# Nanobody variants against a bacterial DUF3768 domain-containing protein

The target, a DUF3768 domain-containing protein: MDAIMNDVKVQRIALLNDAFRKSGFGVVLTCGVQSVHDLQVLLKAVREFNSFDENNDPYGERDFGRINWFGDKVFWKIDYYNRSMDAWEDPLSPNCQRVLTVMLADEY

The starting nanobody, numbered sequentially: EVQLVESGGGLVQPGRSLTLSCAASGFTIRDYYMGWYRQAPGKQRELVAAIQNDSTIYADSVKGRFTISRDNAKNSIYLQMNSLRPEDTALYYCAARDDFSDAEYWGQGTQVTVSS

In silico complex, binder last:
């Protein structure tokens, strides 16, 4: 019972994260990422990202990914904030404000 | 077991076209930086074209004449070479790279010879 309920929670988190990432809203770009080859296509690749497995997404939340990009190591991640944007918030809370950051690995 | 197998090389006249294919096994090409490289006798190996997701780059010498493409369902990349010139003569290699693990894989190459 508890394992099934945890799987349901994780699946809900993953669905919210996918919807947020695919929306293209709430994206923060680091300084280094803004200089990469073909930035707009990279952002499309982030929106369409689906290369999750147990090695890179062990908890199944679909909140982090890595992209090889013409010699640059690119990360993206989703963080969960309260409405005031000053503390962490539960990703299932109706008060959660998601932020997607796209960055180079050496900026992480 | 990781393997890259090139095919489609041959002897062609200048101005003609040729399509190279590279079939990958042992890994999924979608997540790798994939490219075509070439090496002429006595020269350094050089990048011809590379592809990641929907983005491509080309060497200046082939831009407008060559097109790299990818078919994830067949786990393969291709190089369409149009308007071939004698200076395109080289051994053409398919390569895959993952910068996160520093993994790098190469095929054995396929010869392209453009001769009038």
């Amino acid at each position: 019972m508890d394992a099934i309920m945890n799987d349901v929670k994780v699946q809900r988190i993953a669905l919210l994260n996918d919807a947020f990432r695919k929306s293209g809203f709430g994206v923060v770009l680091t300084c280094g990422v803004q200089s990469v080859h073909d930035l707009q296509v990279l952002l499309k690749a982030v929106r369409e990202f689906n290369s999750f497995d147990e090695n890179n997404d062990p908890y199944g939340e679909r909140d982090f990914g890595r992209i090889n990009w013409f010699g640059d190591k690119v990360f993206w991640k989703i963080d969960y904030y309260n409405r005031s944007m000053d503390a962490w918030e539960d990703p299932l809370s109706p008060n959660c404000q998601r932020v997607l950051t796209v960055m180079l690995a050496d900026e992480y | 077991e990781v393997q890259l197998v090139e095919s489609g090389g041959g002897l062609v006249q200048p101005g003609r076209s040729l399509t190279l294919s590279c079939a990958a096994s042992g890994f999924t090409i979608r997540d790798y930086y994939m490219g075509w490289y070439r090496q002429a006798p006595g020269k350094q190996r050089e990048l011809v074209a590379a592809i990641q997701n929907d983005s491509t780059i080309y060497a200046d010498s082939v831009k407008g004449r060559f097109t790299i493409s990818r078919d994830n369902a067949k786990n393969s990349i291709y190089l369409q070479m149009n308007s071939l010139r004698p200076e395109d003569t080289a051994l053409y290699y398919c390569a895959a790279r993952d910068d996160f693990s520093d993994a790098e894989y190469w095929g054995q190459g396929t010869q392209v010879t453009v001769s009038s």

All structures and binding outcomes here are computational estimates, and none has been measured.

## Phenylalanine in place of Ile51, tryptophan in place of Gln52

For this variant, predicted binding strength shrinks sharply. In the starting parent sequence, Ile51 only grazes target Phe70, while Gln52 rests against target Asn68, Trp69 and Phe70. The variant has no reliable pose. Larger rings may crowd this part of CDR2, though their effects cannot be separated.

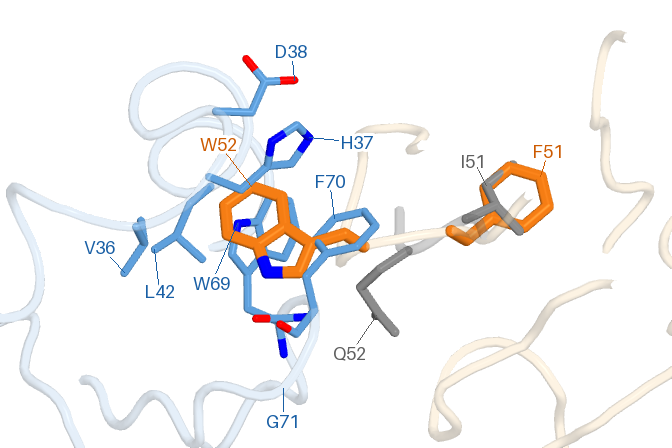
Phe51 and Trp52 overlaid on the parent pose near target Trp69 and Phe70, with old side chains gray, new ones orange and target residues blue. Throughout, dashed lines are the polar contacts of just the one model drawn; a bond that most other predictions lack is treated as absent in the text.

## Isoleucine in place of Gln52

If the binder takes on this isoleucine, its predicted engagement is greatly impaired. No dependable pose emerges. Isoleucine branches near the backbone and lacks an amide, so it may fit poorly along target Asn68 to Phe70.

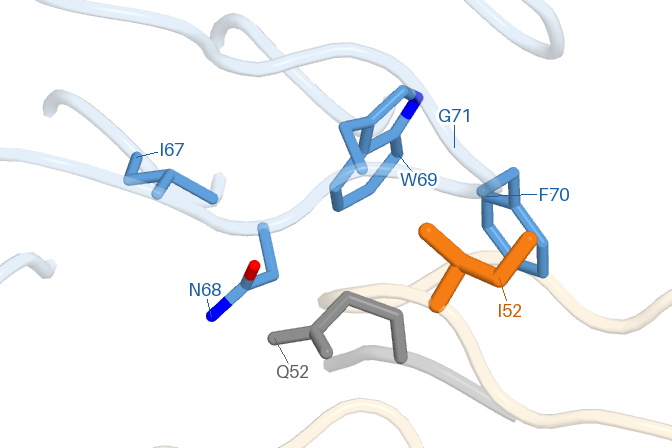
Ile52 overlaid on the parent pose beside target Asn68, Trp69 and Phe70.

## Histidine in place of Ser55, tyrosine in place of Ile57

These CDR2 changes are expected to make a much looser binder than the parent sequence. Ser55 hydrogen-bonds to target His37 and Asp38 and nestles against Val41, Trp69 and Phe70, while Ile57 touches target His37 and Phe70. The variant cannot be placed confidently, perhaps because serine's niche is too small for a ring.

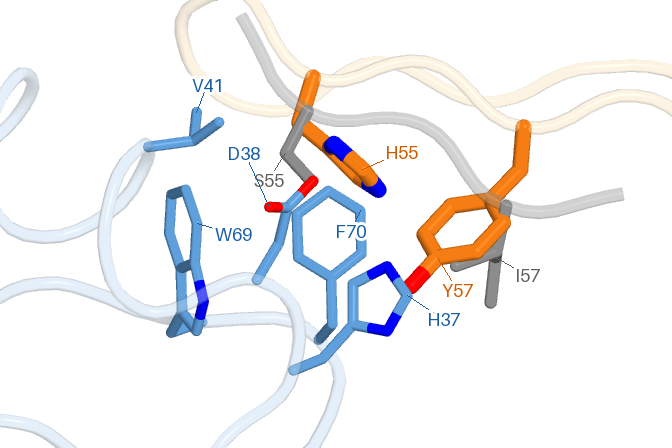
His55 and Tyr57 with target His37, Asp38 and Phe70.

## Leucine in place of Gln52

For leucine here, the prediction is greatly reduced binding. The pose is again uncertain. Leucine branches farther out than isoleucine yet fares similarly, suggesting that the position needs glutamine's polarity or slender shape.

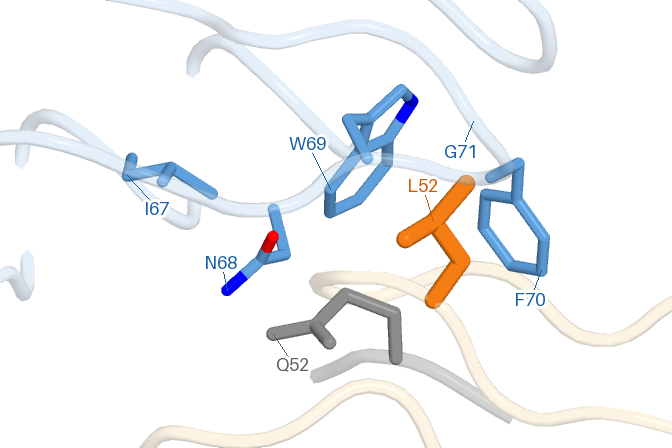
Leu52 overlaid on the parent pose beside target Asn68, Trp69 and Phe70.

## Leucine in place of Asp54

This variant is computed to bind more weakly than the parent sequence. In CDR2, Asp54 forms a salt bridge with target Lys44 but also lies near the like-charged target Glu48. Losing the attraction may outweigh relieving the repulsion, although no trustworthy pose confirms this.

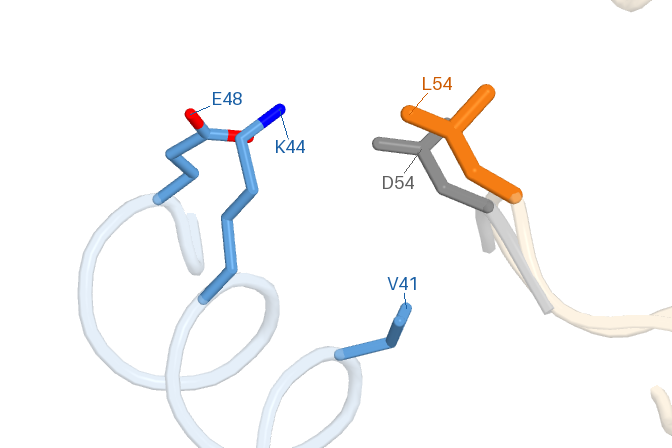
Leu54 near target Val41, Lys44 and Glu48.

## Aspartate in place of Phe100

With aspartate at this CDR3 position, modelled binding strength falls steeply. Phe100 lies against target Arg66, Ile67, Asn68, Lys73 and Phe75. The new pose is unresolved, but a small carboxylate probably cannot replace the ring's broad surface, even with positive charges nearby.

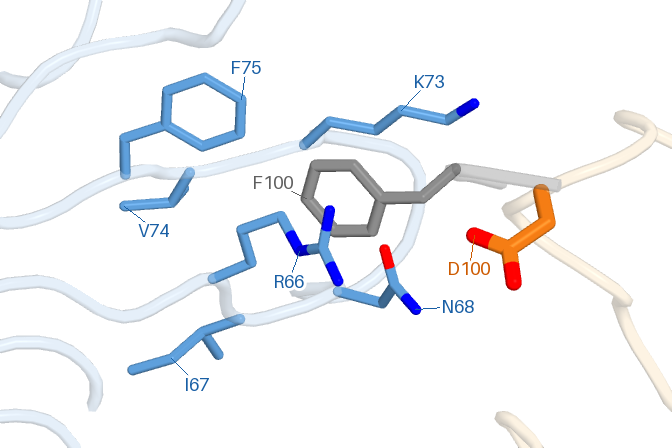
Asp100 among target Arg66, Ile67, Lys73 and Phe75.

## Glutamate in place of Asp99, tyrosine in place of Phe100

If the binder adopts both changes, its engagement is expected to suffer. Asp99 hydrogen-bonds through its backbone to target Asn68 and touches Gly71 and Lys73. Both replacements are conservative but longer, and without a reliable pose the contacts do not explain the loss.

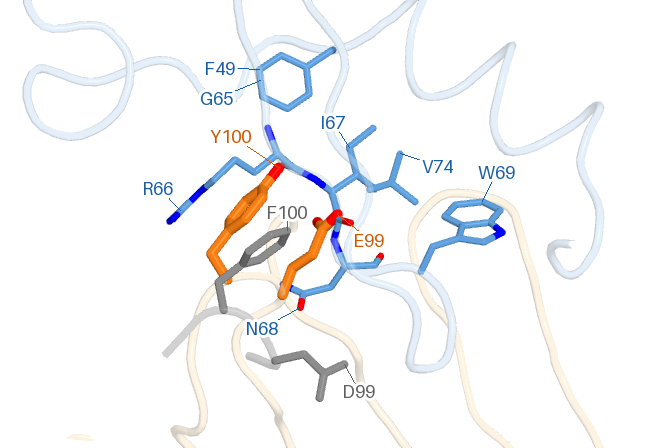
Glu99 and Tyr100 overlaid on the parent pose near target Phe49, Arg66 and Asn68.

## Glutamate in place of Tyr33, leucine in place of Asn53

Together these changes give a far tighter predicted binder, which becomes the parent sequence. Glu33 in CDR1 touches target Phe70, as tyrosine does. Leu53 in CDR2 keeps asparagine's contacts with target Ala45 and Trp69 and adds Val41, plausibly suiting this nonpolar patch better.

Elsewhere, Gln52 trades packing against target Asn68 for hydrogen bonds to the backbone of Asn68 and Phe70. The backbone of Asp98 now bonds to target Asn68, while Asp31 loses its bonds to target Ser51 and Asn68. Neither change can be credited alone.

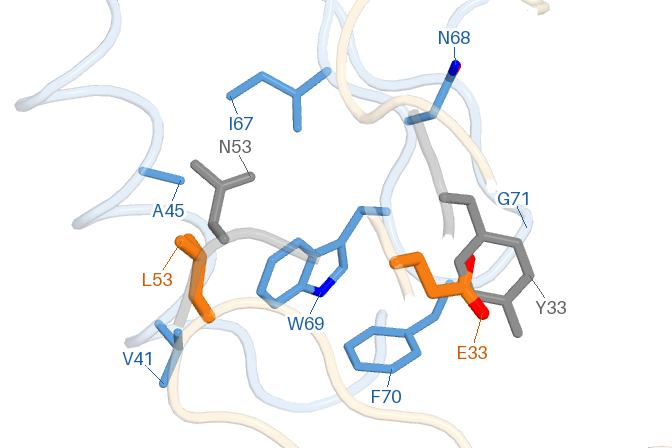
Glu33 and Leu53 with target Val41, Ala45, Trp69 and Phe70.

## Leucine in place of Ile51

The prediction for this leucine is a large reduction in binding. Either residue merely brushes target Phe70, so the effect is probably indirect, through the shape of CDR2. Gln52 loses its hydrogen bond to target Phe70, and Asp98 and Asp99 lose their backbone bonds to target Asn68. Restored Asp31 bonds and a new one from Glu33 to the target Phe70 backbone apparently do not compensate.

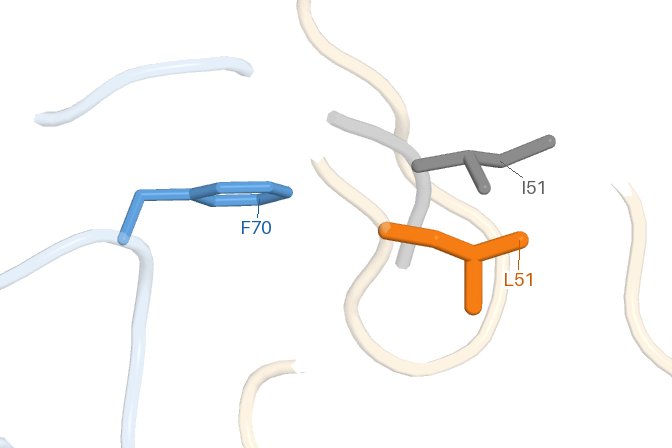
Leu51 beside target Phe70.

## Tryptophan in place of Ile51, arginine in place of Asp54

As modelled, this variant binds far more weakly than the parent sequence. It has no convincing pose. Arginine puts a positive charge where aspartate pairs with target Lys44, and tryptophan may distort CDR2.

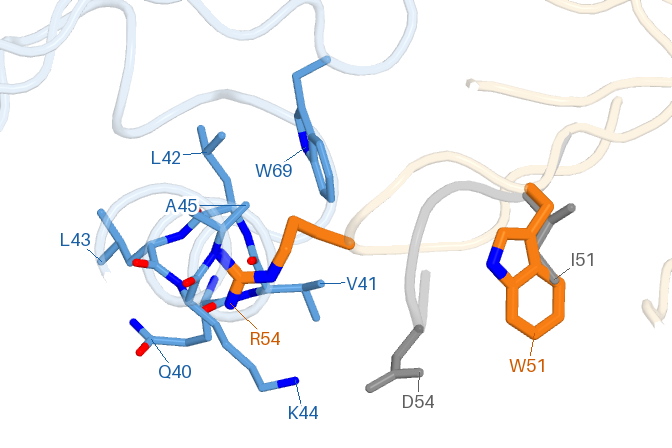
Trp51 and Arg54 overlaid on the parent pose near target Val41, Lys44 and Trp69.

## Methionine in place of Asp99

For the methionine variant, predicted binding strength grows, and the change is carried forward. The backbone-to-backbone hydrogen bond with target Asn68 persists, and the flexible, nonpolar side chain now reaches target Ile67. That packing probably explains the gain, even as Leu53 loses touch with target Ala45.

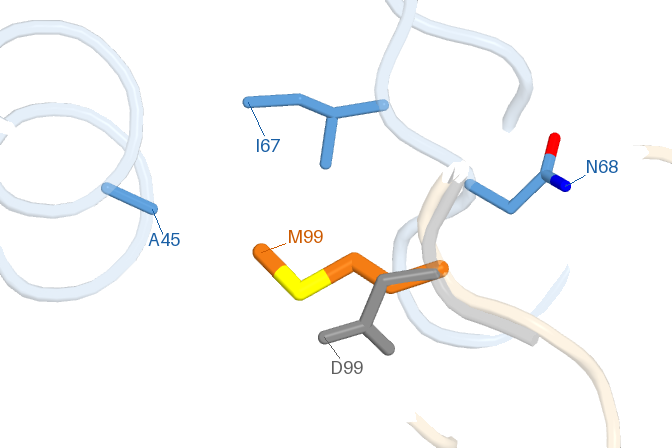
Met99 with target Ala45, Ile67 and Asn68.

## Methionine in place of Ser55, tyrosine in place of Asp98

If the binder takes on this pair, its computed engagement is severely impaired. No pose is credible. Methionine lacks the hydroxyl that suits target His37 and Asp38, and tyrosine might disturb the CDR3 backbone bond from position 98 to target Asn68.

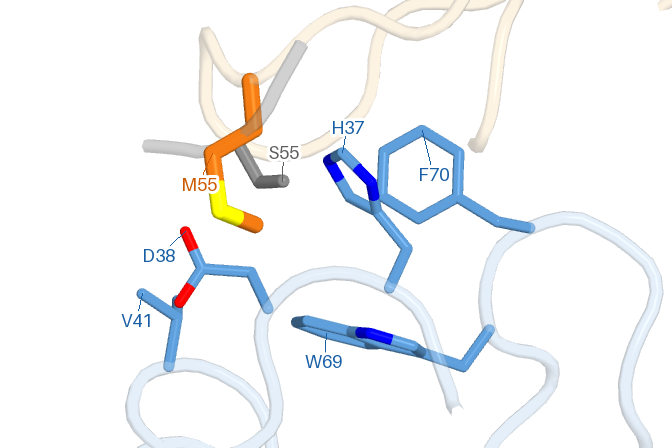
Met55 among target His37, Asp38, Val41 and Trp69.

## Phenylalanine in place of Gln52, tryptophan in place of Asp102

These aromatics are predicted to make a much looser binder. Their placement is uncertain, but phenylalanine cannot reproduce glutamine's hydrogen bonds to the target backbone, nor tryptophan the salt bridges from Asp102 in CDR3 to target Arg66 and Lys73. Either loss could matter.

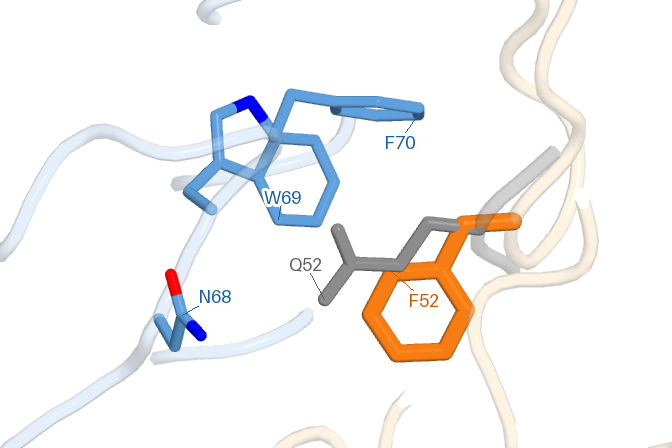
Phe52 beside target Asn68, Trp69 and Phe70.

## Lysine in place of Ile57, arginine in place of Ser101

Here the prediction is enhanced binding, and both changes join the parent sequence. Lys57 retains the packing against target His37 and Phe70, presumably through its hydrocarbon stem, and Arg101 in CDR3 retains a backbone hydrogen bond to target Asn68. These unchanged contacts leave the gain unexplained.

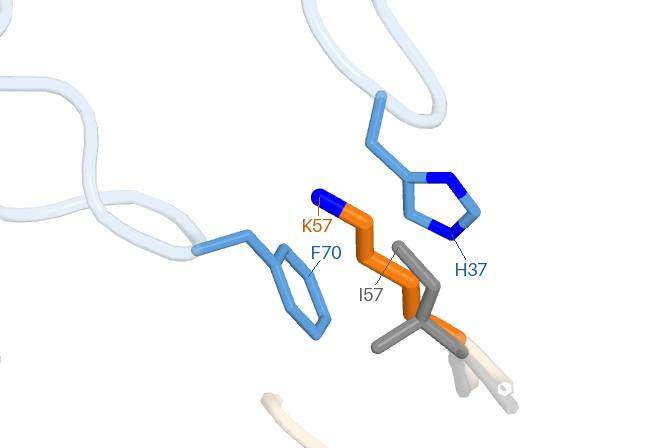
Lys57 with target His37 and Phe70.

## Lysine in place of Phe100

This variant is expected to bind more weakly than the parent sequence, in which Phe100 now lies against target Phe49, Ser51 and Ile67. Lysine keeps only Ser51 of these and adds a backbone hydrogen bond to target Arg66. Salt bridges form from Asp54 to target Lys44 and from Asp102 to target Lys73, yet the lost nonpolar packing seems to count for more.

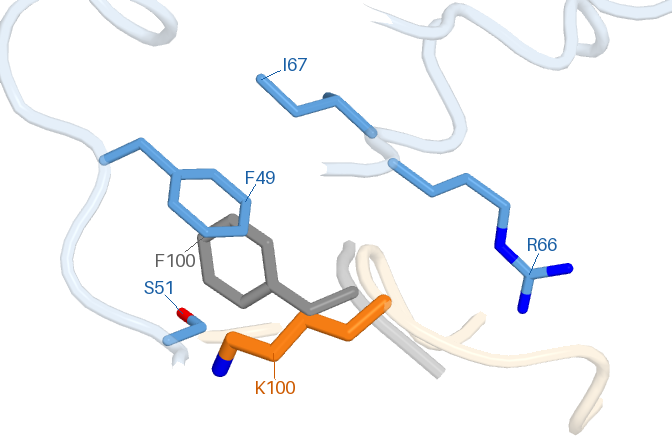
Lys100 with target Phe49, Ser51, Arg66 and Ile67.

## Valine in place of Leu53, leucine in place of Phe100

For this variant, computed binding strength declines. Val53 touches target Val41 and Trp69, whereas Leu53 by now touches only Trp69. Leu100 keeps target Phe49 and Ser51 but loses Ile67, and the same salt bridges appear as with Lys100. The shared loss of Ile67 is suggestive, though valine may also contribute.

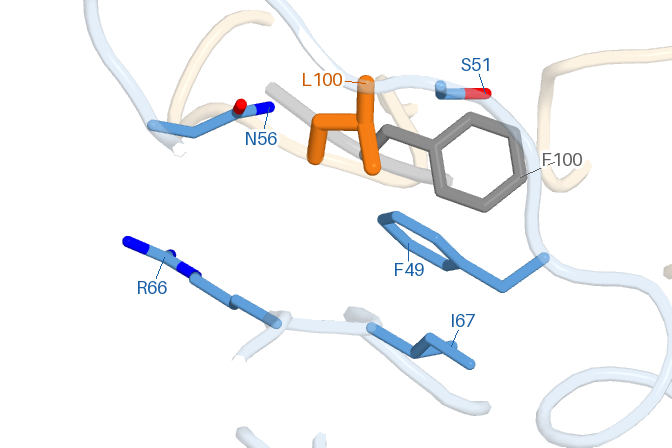
Leu100 near target Phe49, Ser51 and Ile67.

## Leucine in place of Thr56

If the binder takes on this leucine, its predicted engagement is roughly preserved, and the parent sequence stays as it is. This CDR2 position bonds to target His37 through its backbone, which probably explains the tolerance. Asp102 gains a salt bridge to target Lys73 without evident benefit.

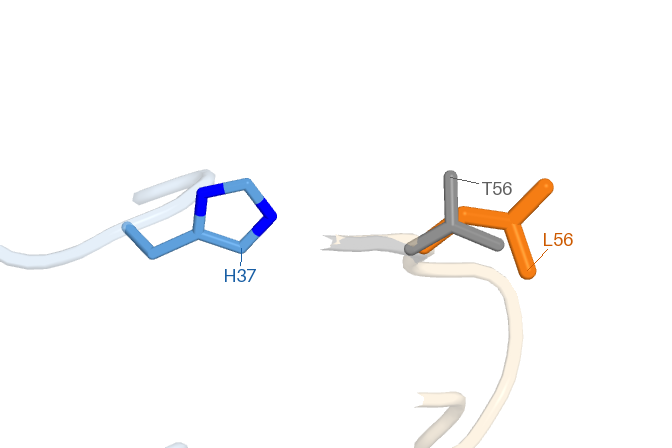
Leu56 beside target His37.

## Tyrosine in place of Ser55

Tyrosine is modelled to make a far looser binder than the parent sequence. No reliable pose results. This single change agrees with the paired variants carrying histidine or methionine here: the space among target His37, Asp38, Val41, Trp69 and Phe70 appears too tight for a large side chain.

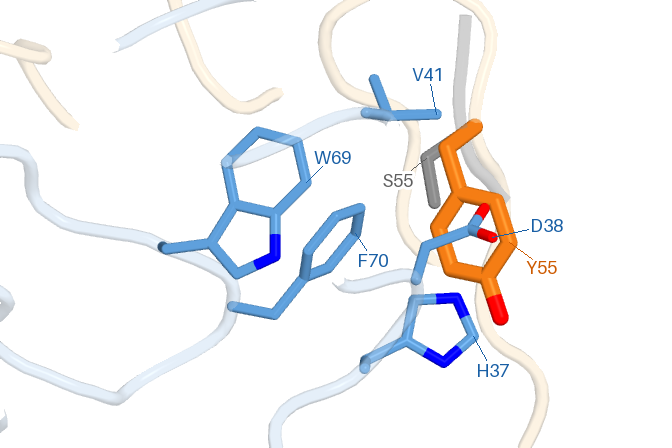
Tyr55 overlaid on the parent pose among target His37, Asp38, Val41, Trp69 and Phe70.

## The resulting design and what the target favors

The best design carries Glu33, Leu53, Lys57, Met99 and Arg101, and is predicted to bind far more strongly than the start, with a confidently modelled interface.

Its sequence: EVQLVESGGGLVQPGRSLTLSCAASGFTIRDYEMGWYRQAPGKQRELVAAIQLDSTKYADSVKGRFTISRDNAKNSIYLQMNSLRPEDTALYYCAARDMFRDAEYWGQGTQVTVSS

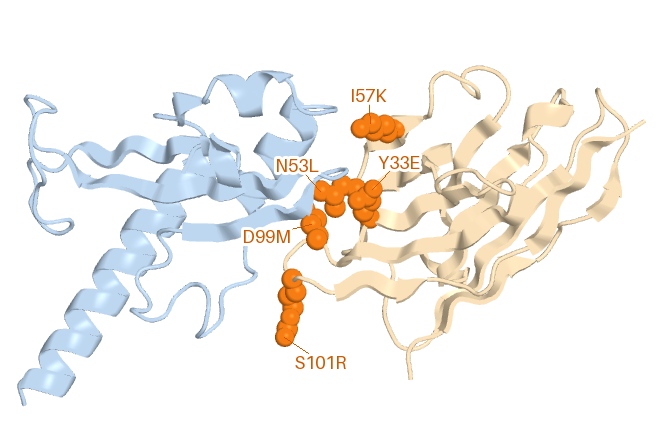
The final complex, with the target pale blue, the binder pale orange and changed side chains as orange spheres.

The predictions favor a binder that grips target Ile67 to Phe70 with both CDR2 and CDR3. In CDR2, they favor glutamine at 52 to hydrogen-bond to the target backbone, and a small serine at 55 beside target His37 and Asp38. Ile51 and Asp54 are worth keeping despite their marginal or intermittent contacts. In CDR3, they favor backbone hydrogen bonds to target Asn68, with nonpolar methionine at 99 and phenylalanine at 100 covering target Ile67. Glu33 with Leu53, and Lys57 with Arg101, are supported only as pairs, while position 56 tolerates leucine.

The predictions argue against bulk at 55, hydrophobic replacements at 52 or 54, reshaping at 51, and charge at 100.